# Fitting a nanobody to a Pontibacter STAS/SEC14 protein

A valine juts from a helix of our target, a STAS/SEC14 domain-containing protein from Pontibacter, and the starting nanobody surrounds it with greasy and aromatic side chains.

Target, possibly one domain of the protein: MLKVYYETEHIRLRYDEELQLGMGHWKGFVSSNELRATALHTLEFANTHGITRWLSDRRKMKAIRQQDQQWTVEEFIPKVLASPLRRVATIVSEDIFNNMAVEQMLKRSGGLGDIALRDFNNLAEAMEWLKQPLEQEKATGAGASSAD

Starting nanobody: DVQLVESGGGLVQPGGSLRLSCAASGRFLQFYALGWFRQAPGKAREFVVAINGGGRTNDAVSLEGRFTISRDNAKNTVYLQINSLRPEDTAVYYCASWVALFIQPEITEDTYNYWGQGTLVTVSS

Structure prediction before any mutation:
Amino acid sequence: MLKVYYETEHIRLRYDEELQLGMGHWKGFVSSNELRATALHTLEFANTHGITRWLSDRRKMKAIRQQDQQWTVEEFIPKVLASPLRRVATIVSEDIFNNMAVEQMLKRSGGLGDIALRDFNNLAEAMEWLKQPLEQEKATGAGASSAD
Amino acid sequence: DVQLVESGGGLVQPGGSLRLSCAASGRFLQFYALGWFRQAPGKAREFVVAINGGGRTNDAVSLEGRFTISRDNAKNTVYLQINSLRPEDTAVYYCASWVALFIQPEITEDTYNYWGQGTLVTVSS
């Protein structure tokens, strides 16, 4: 069951408790202040609710400033690594997906410890990937099955 | 908080080759694209070639393939191979980096986050 827990003109955040999945829908031009505040709020929400999966739908979002991308990598990602998040999917428009810069975003960077980051150009594939059992969930289930 | 150190510059003859290195240090380098710029005496700094964390390259059309970039992620080092050197290639070559996490359809003049100190390439007969 998806519940809306935060909404502005440019941002809507939803949560599915059964899936431990957060969803962010972004549109239009988002100021640096709103972008950064929403990102930190999302992380606080994930920490509070034990959210392991996040979908960021940016298909309708306008470009963000380079300084905000730098903030994301240098300030925000370290905080994400300390969170319960294990999978983060980002959906970009098909136009963006077919560009050289999108290829940079979509190639899997090396692992970030226990978290996986992936880019997609459609919702169905992103959701399919997010719903896959986590390695700890499979190991616990496999361990219980084989040990019990 | 990326640092870039160039090396490999020097004096070469026309028609020769040279390999420049840019050693990067810092955290989360996989999210950075790295590139080469050059500045000839009395001219503006100009883009040469870039490579992202995934190995995709983008080069200046006017250089017609004489410049080849490669990336060794294990060493966090980017290389610039310069072939068929010409006197007009004489310049200080700079390594630069920028975050390439999301697409930016509008790039400002401050796109490049970090710069090295440069390495001089001199081409003379």

That valine is the target's V73. Numbering runs sequentially along each chain, with no antibody scheme. Each variant mutates the best nanobody so far, the incumbent. All structures and binding changes here are computed, not measured.

## 1. F28L+T57S

The binder's F28, in CDR1, lies against target V73, I77, P78, L81 and L112; its T57, in CDR2, has no steady contact. Would F28L+T57S be a gain or a loss for binding? A predicted loss.

The pose shifts, and L28 reaches only target V73 and P78. Leucine may be too small for this hydrophobic patch, though T57S could contribute.

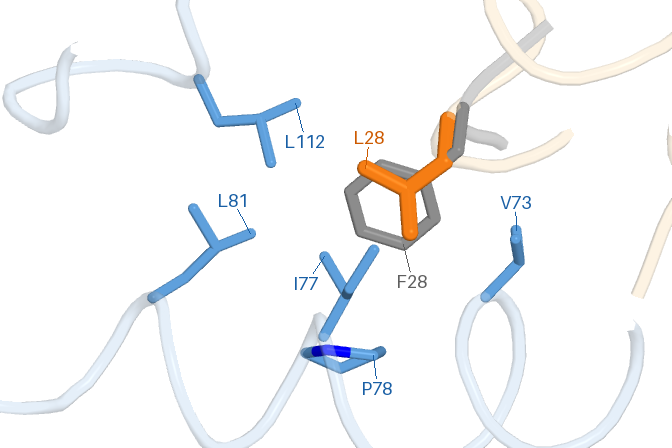
F28L, with the old side chain gray, the new one orange, and target V73, I77, P78, L81 and L112 blue. Throughout, dashed lines are the polar contacts of just the one model drawn; some don't hold up in repeat predictions, and the text doesn't count them.

## 2. F31L+V99N

CDR1's F31 touches target V73, I77, L112 and L117. CDR3's V99 nestles against target Q69, Q70 and V73, its backbone hydrogen-bonding to Q66. Does F31L+V99N hold on as well as the incumbent? No, its predicted grip is far weaker.

No reliable pose emerges. Both mutations plausibly strip hydrophobic cover from the target's V73.

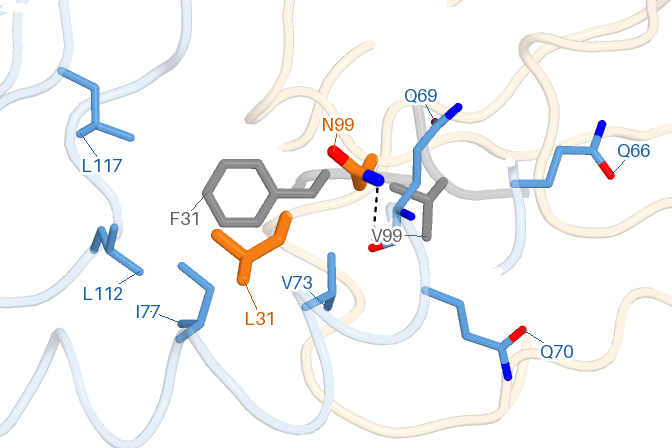
F31L+V99N beside target Q69, Q70, V73 and I77.

## 3. Y32L+V99I

CDR1's Y32 shares target V73 with the binder's V99 and hydrogen-bonds to target E74. Is Y32L+V99I likely to make the binder stickier? No, it is predicted to be much less sticky.

The binder cannot be placed with confidence. Leucine lacks tyrosine's hydroxyl, and isoleucine may crowd the helix.

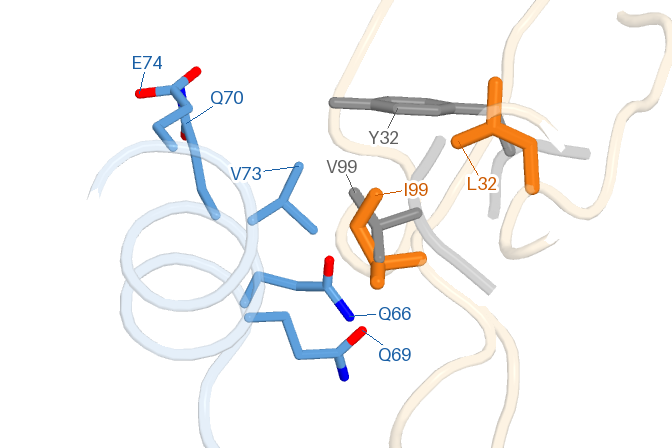
Y32L+V99I beside target Q69, Q70, V73 and E74.

## 4. R56K+P105L

CDR2's R56 has no steady partner, while CDR3's P105 rests on target A63. Would R56K+P105L be a gain or a loss? Neither, as modelled, so the incumbent stays.

The new lysine grazes target N99, and the leucine leaves A63, suggesting that contact is dispensable.

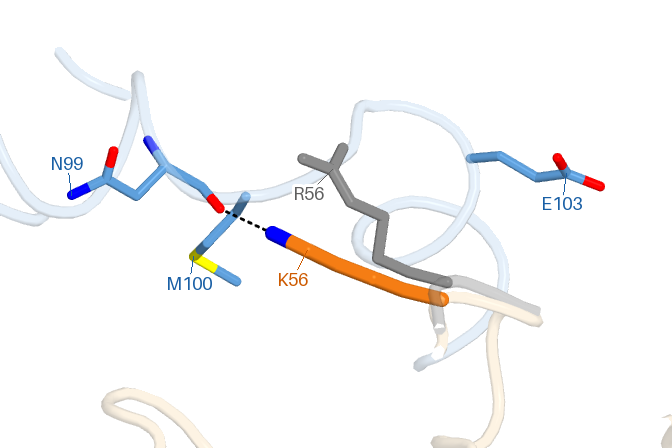
R56K near target N99, M100 and E103.

## 5. R27F+R56F

CDR1's R27 brushes target P78 and L81, and the binder's R56 is unengaged. Does R27F+R56F hold on as well? No, it is predicted to hold on less well.

F27 loses touch, F56 only skims target N99 and Q104, and binder L101 gains a backbone hydrogen bond to target R108. Soluble arginines have apparently been traded for rings with nowhere to bury.

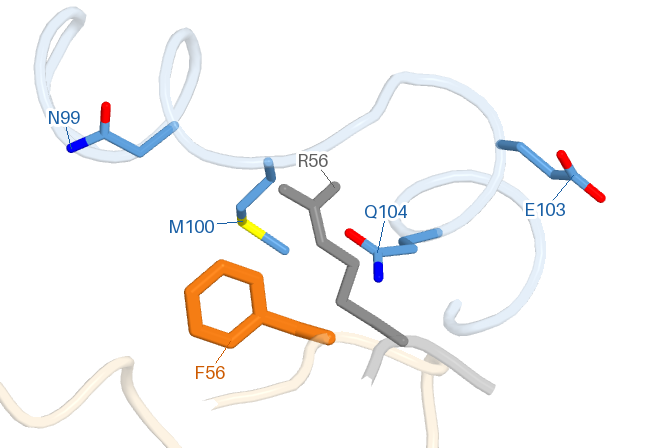
R56F near target N99, M100, E103 and Q104.

## 6. Y32R+V99A

The binder's Y32 and V99 both touch target V73. Is Y32R+V99A likely to be stickier? No, predicted binding falls sharply.

R32 forms a salt bridge with target E74 but leaves V73, and binder F28 loses target L112. Alanine keeps valine's partners with less bulk. Charge pairing seems a poor substitute for packing here.

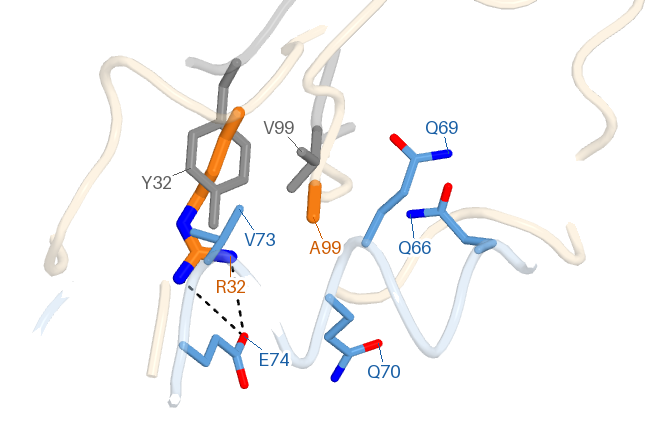
Y32R+V99A beside target Q69, Q70, V73 and E74.

## 7. W98H+I103V

In CDR3, W98 grazes target Q66 and I103 leans on target I96. Would W98H+I103V be a gain or a loss? A predicted gain, making this the incumbent.

H98 hydrogen-bonds to target Q66, while V103 only brushes target Q69. The pose shifts: binder Y32 and F102 settle against target E74 and R108 respectively, and binder N113 loses its hold on target Q70. Smaller side chains may let the loop reseat, but neither mutation can be credited alone.

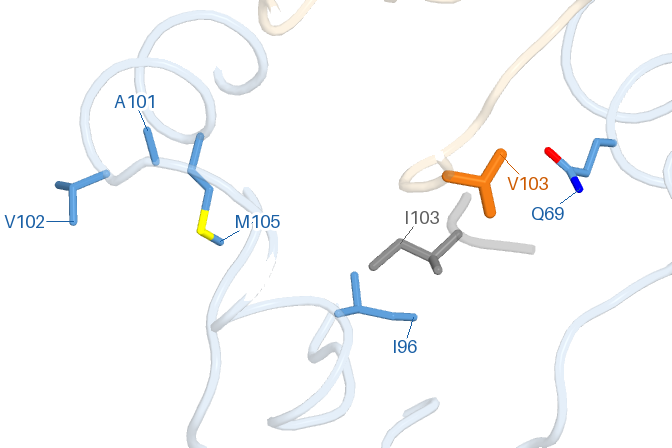
I103V near target Q69, I96, A101, V102 and M105.

## 8. G54N+V99D

CDR2's G54 makes a backbone hydrogen bond to target Q104, and the binder's V99 sits against the V73 helix. Does G54N+V99D hold on as well? No, far less well in the prediction.

There is no trustworthy pose to inspect. Burying aspartate's charge in valine's place is a likely cost.

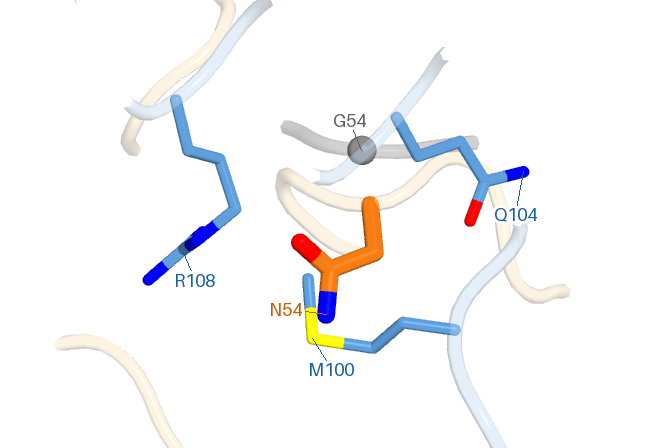
G54N laid onto the earlier pose, near target M100, Q104 and R108.

## 9. F102W+N113Y

In CDR3, F102 now contacts target V92, R108 and D119, while N113 skims target Q70. Is F102W+N113Y likely to be stickier? No, predicted binding is about unchanged, and the incumbent stays.

Tryptophan lies against target R58, T90, V92, I96 and M100 and hydrogen-bonds to D119. Tyrosine meets target Q66 and Q70. Larger rings seem to fit, yet the added contacts bring no evident benefit.

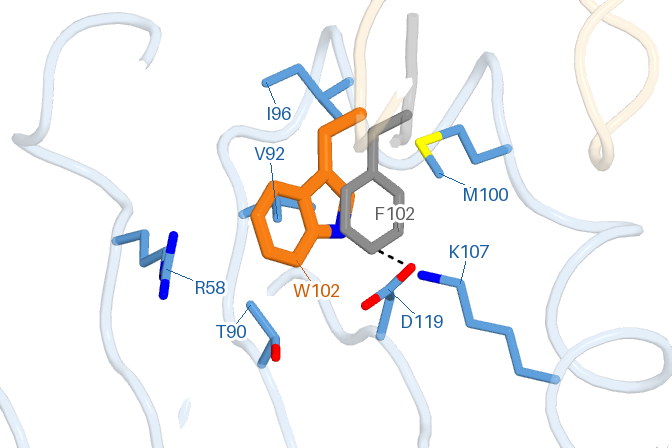
F102W among target R58, T90, V92, I96, M100 and D119.

## 10. F28V+L101A

The binder's F28 covers the patch around target I77. CDR3's L101 touches target Q69, T72 and V73, with a backbone hydrogen bond to Q69. Would F28V+L101A be a gain or a loss? A large predicted loss.

The binder finds no convincing position, probably because both mutations remove hydrophobic surface around target V73.

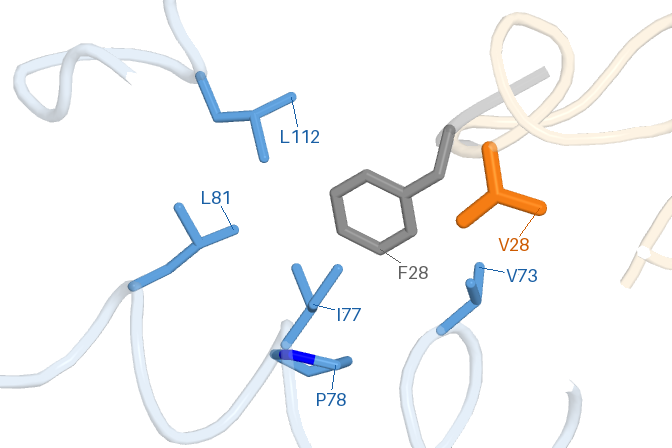
F28V laid onto the earlier pose, near target V73, I77, P78, L81 and L112.

## 11. F28R+L101F

The binder's F28 and L101 both press on target V73. Does F28R+L101F keep the same grip? No, the computed grip is far weaker.

The pose is too uncertain to read. Arginine would bring charge to a greasy patch, and phenylalanine may overfill leucine's space.

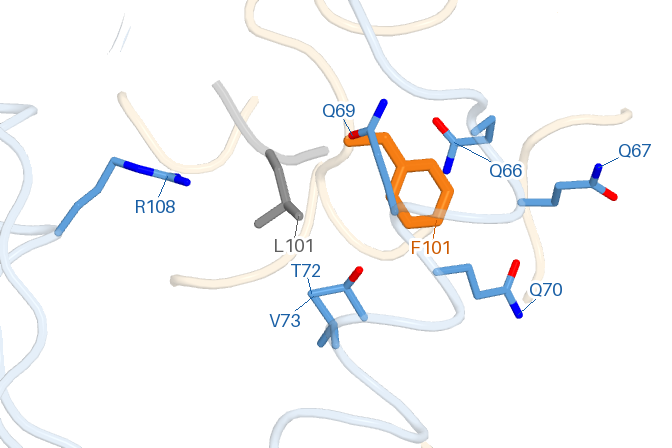
L101F laid onto the earlier pose, near target Q69, T72 and V73.

## 12. G54D+N58K

In CDR2, G54 bonds to target Q104 through its backbone, and N58 has no lasting contact. Is G54D+N58K likely to be stickier? Yes, it is predicted to be, and it becomes the incumbent.

D54 rests on target M100 and forms a backbone-to-backbone hydrogen bond with target A101; K58 stays unengaged. Binder Q30 gains a hydrogen bond to the target's G110 backbone, while binder T111 leaves target Q66. The new anchors may explain the gain, though an indirect role for lysine remains possible.

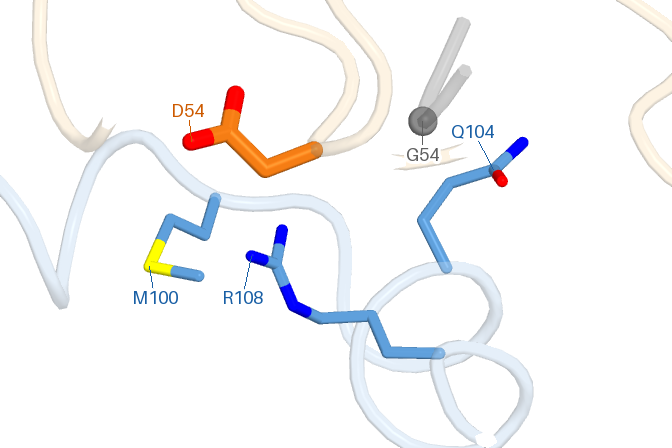
G54D near target M100, Q104 and R108.

## 13. H98W+Y112V

In CDR3, H98 now only grazes target Q66, and Y112 has no steady partner. Would H98W+Y112V be a gain or a loss? A predicted loss.

Their own contacts hardly change, but the pose shifts and the binder's Q30 and D54 lose their anchors. That may outweigh the contacts its F31 and F102 pick up.

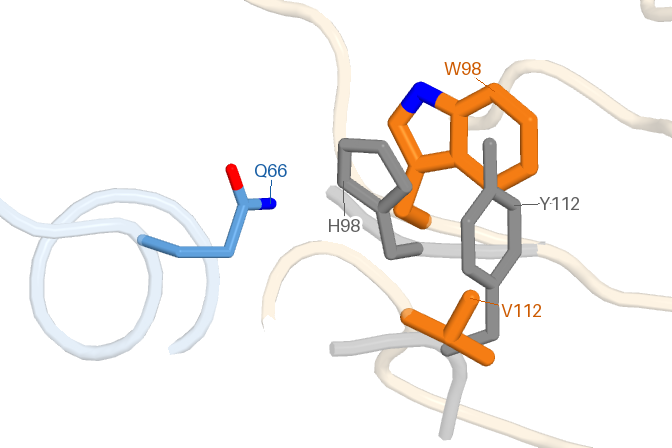
H98W+Y112V with target Q66.

## 14. F102G+Y112V

The binder's F102 now sits against target R58, T90, V92 and I96, while its Y112 remains unengaged. Does F102G+Y112V hold on as well? No, it is expected to hold on far less well.

Glycine scarcely reaches target I96 and M100, and valine finds no partner. The pose shifts, breaking the binder's Q30 and D54 anchors. Removing the ring probably leaves a gap and loosens the loop.

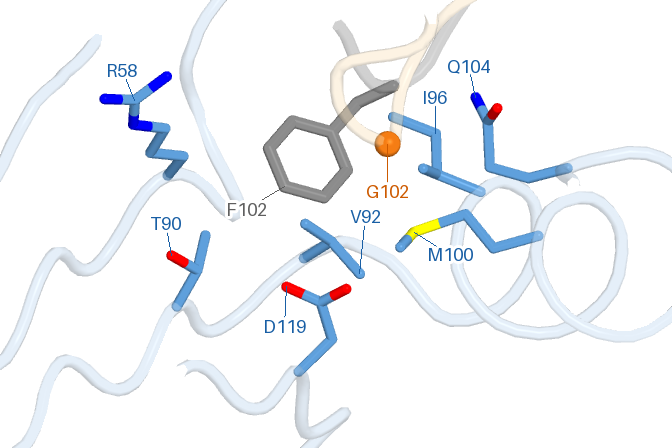
F102G among target R58, T90, V92, I96 and M100.

## 15. H98W+F102G

The binder's H98 skims target Q66, and its F102 covers the surface around target V92. Is H98W+F102G likely to be stickier? No, it is modelled as far less sticky.

Tryptophan still skims Q66, and glycine only brushes target I96 and R108, though contacts appear elsewhere. Both F102G variants fall further than H98W+Y112V, pointing to the missing ring as the likely main cost.

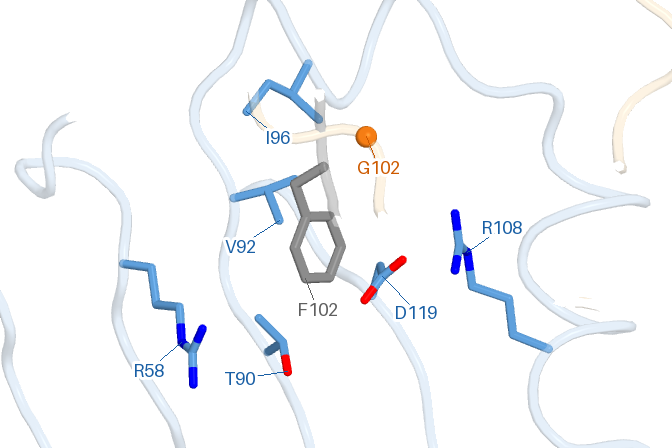
F102G among target R58, T90, V92, I96 and R108.

## 16. G53Y+R56Q

In CDR2, G53 grazes target Q104, and R56 now leans on target N99. Would G53Y+R56Q be a gain or a loss? A computed loss.

Tyrosine only skims target Q104 and K107, glutamine keeps N99, and binder Q30 adds a backbone hydrogen bond to target R108. These contacts do not explain the decline.

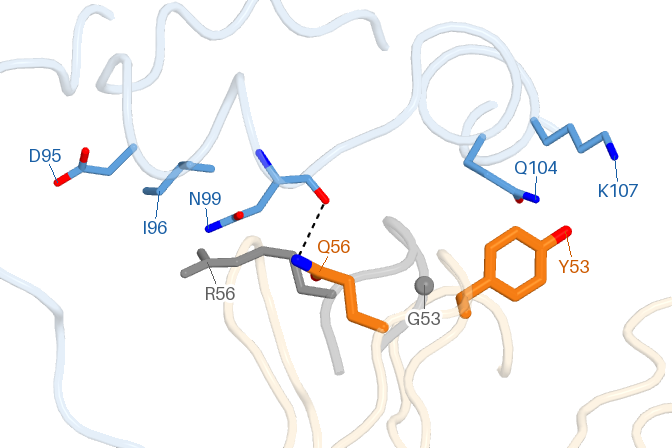
G53Y+R56Q near target N99, Q104 and K107.

## 17. R27L+N113S

The binder's R27 lightly touches target P78 and L81, and its N113 brushes target Q66 and Q70. Does R27L+N113S hold on as well? No, predicted binding is far weaker.

Leucine has no steady contact, and serine just grazes Q70. More tellingly, binder F28 comes away from target V73, I77 and P78. R27 may help position its neighbour, though it is never mutated alone.

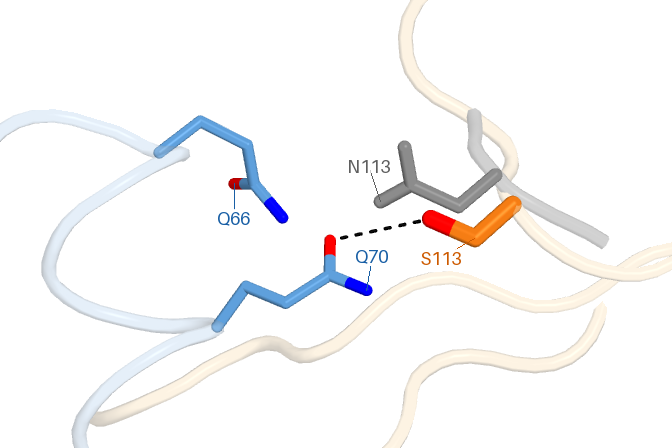
N113S near target Q66 and Q70.

## What this target wants

The best design is variant 12, carrying G54D+N58K+W98H+I103V: DVQLVESGGGLVQPGGSLRLSCAASGRFLQFYALGWFRQAPGKAREFVVAINGDGRTKDAVSLEGRFTISRDNAKNTVYLQINSLRPEDTAVYYCASHVALFVQPEITEDTYNYWGQGTLVTVSS

It is predicted to bind far better than the start, with moderate confidence in the modelled interface.

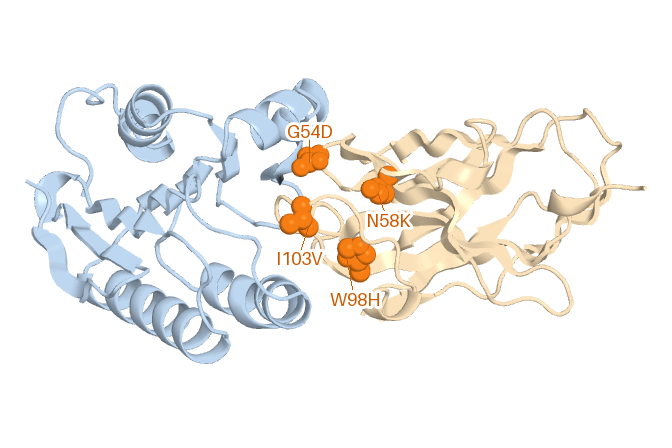
The final complex, with the target pale blue, the binder pale orange and side chains that differ from the start as orange spheres.

The predictions favor a hydrophobic collar around target V73: aromatic F28, F31 and Y32 from CDR1, with compact V99 and aliphatic L101 from CDR3. The binder's Y32 and Y114 add hydrogen bonds to target E74. Binder position 102 suits a large ring, phenylalanine or tryptophan, against target R58, T90, V92 and I96.

At the binder's rim, they favor the smaller H98 and V103 together, and D54 paired with K58, with the aspartate meeting the target's M100–A101 loop. Keeping binder R27 looks prudent.

Because every mutation comes in a pair, lessons about single positions are inferences. Still, the predictions argue against shrinking, crowding or charging the collar, removing the ring at 102, or adding greasy side chains where they find nothing to rest on.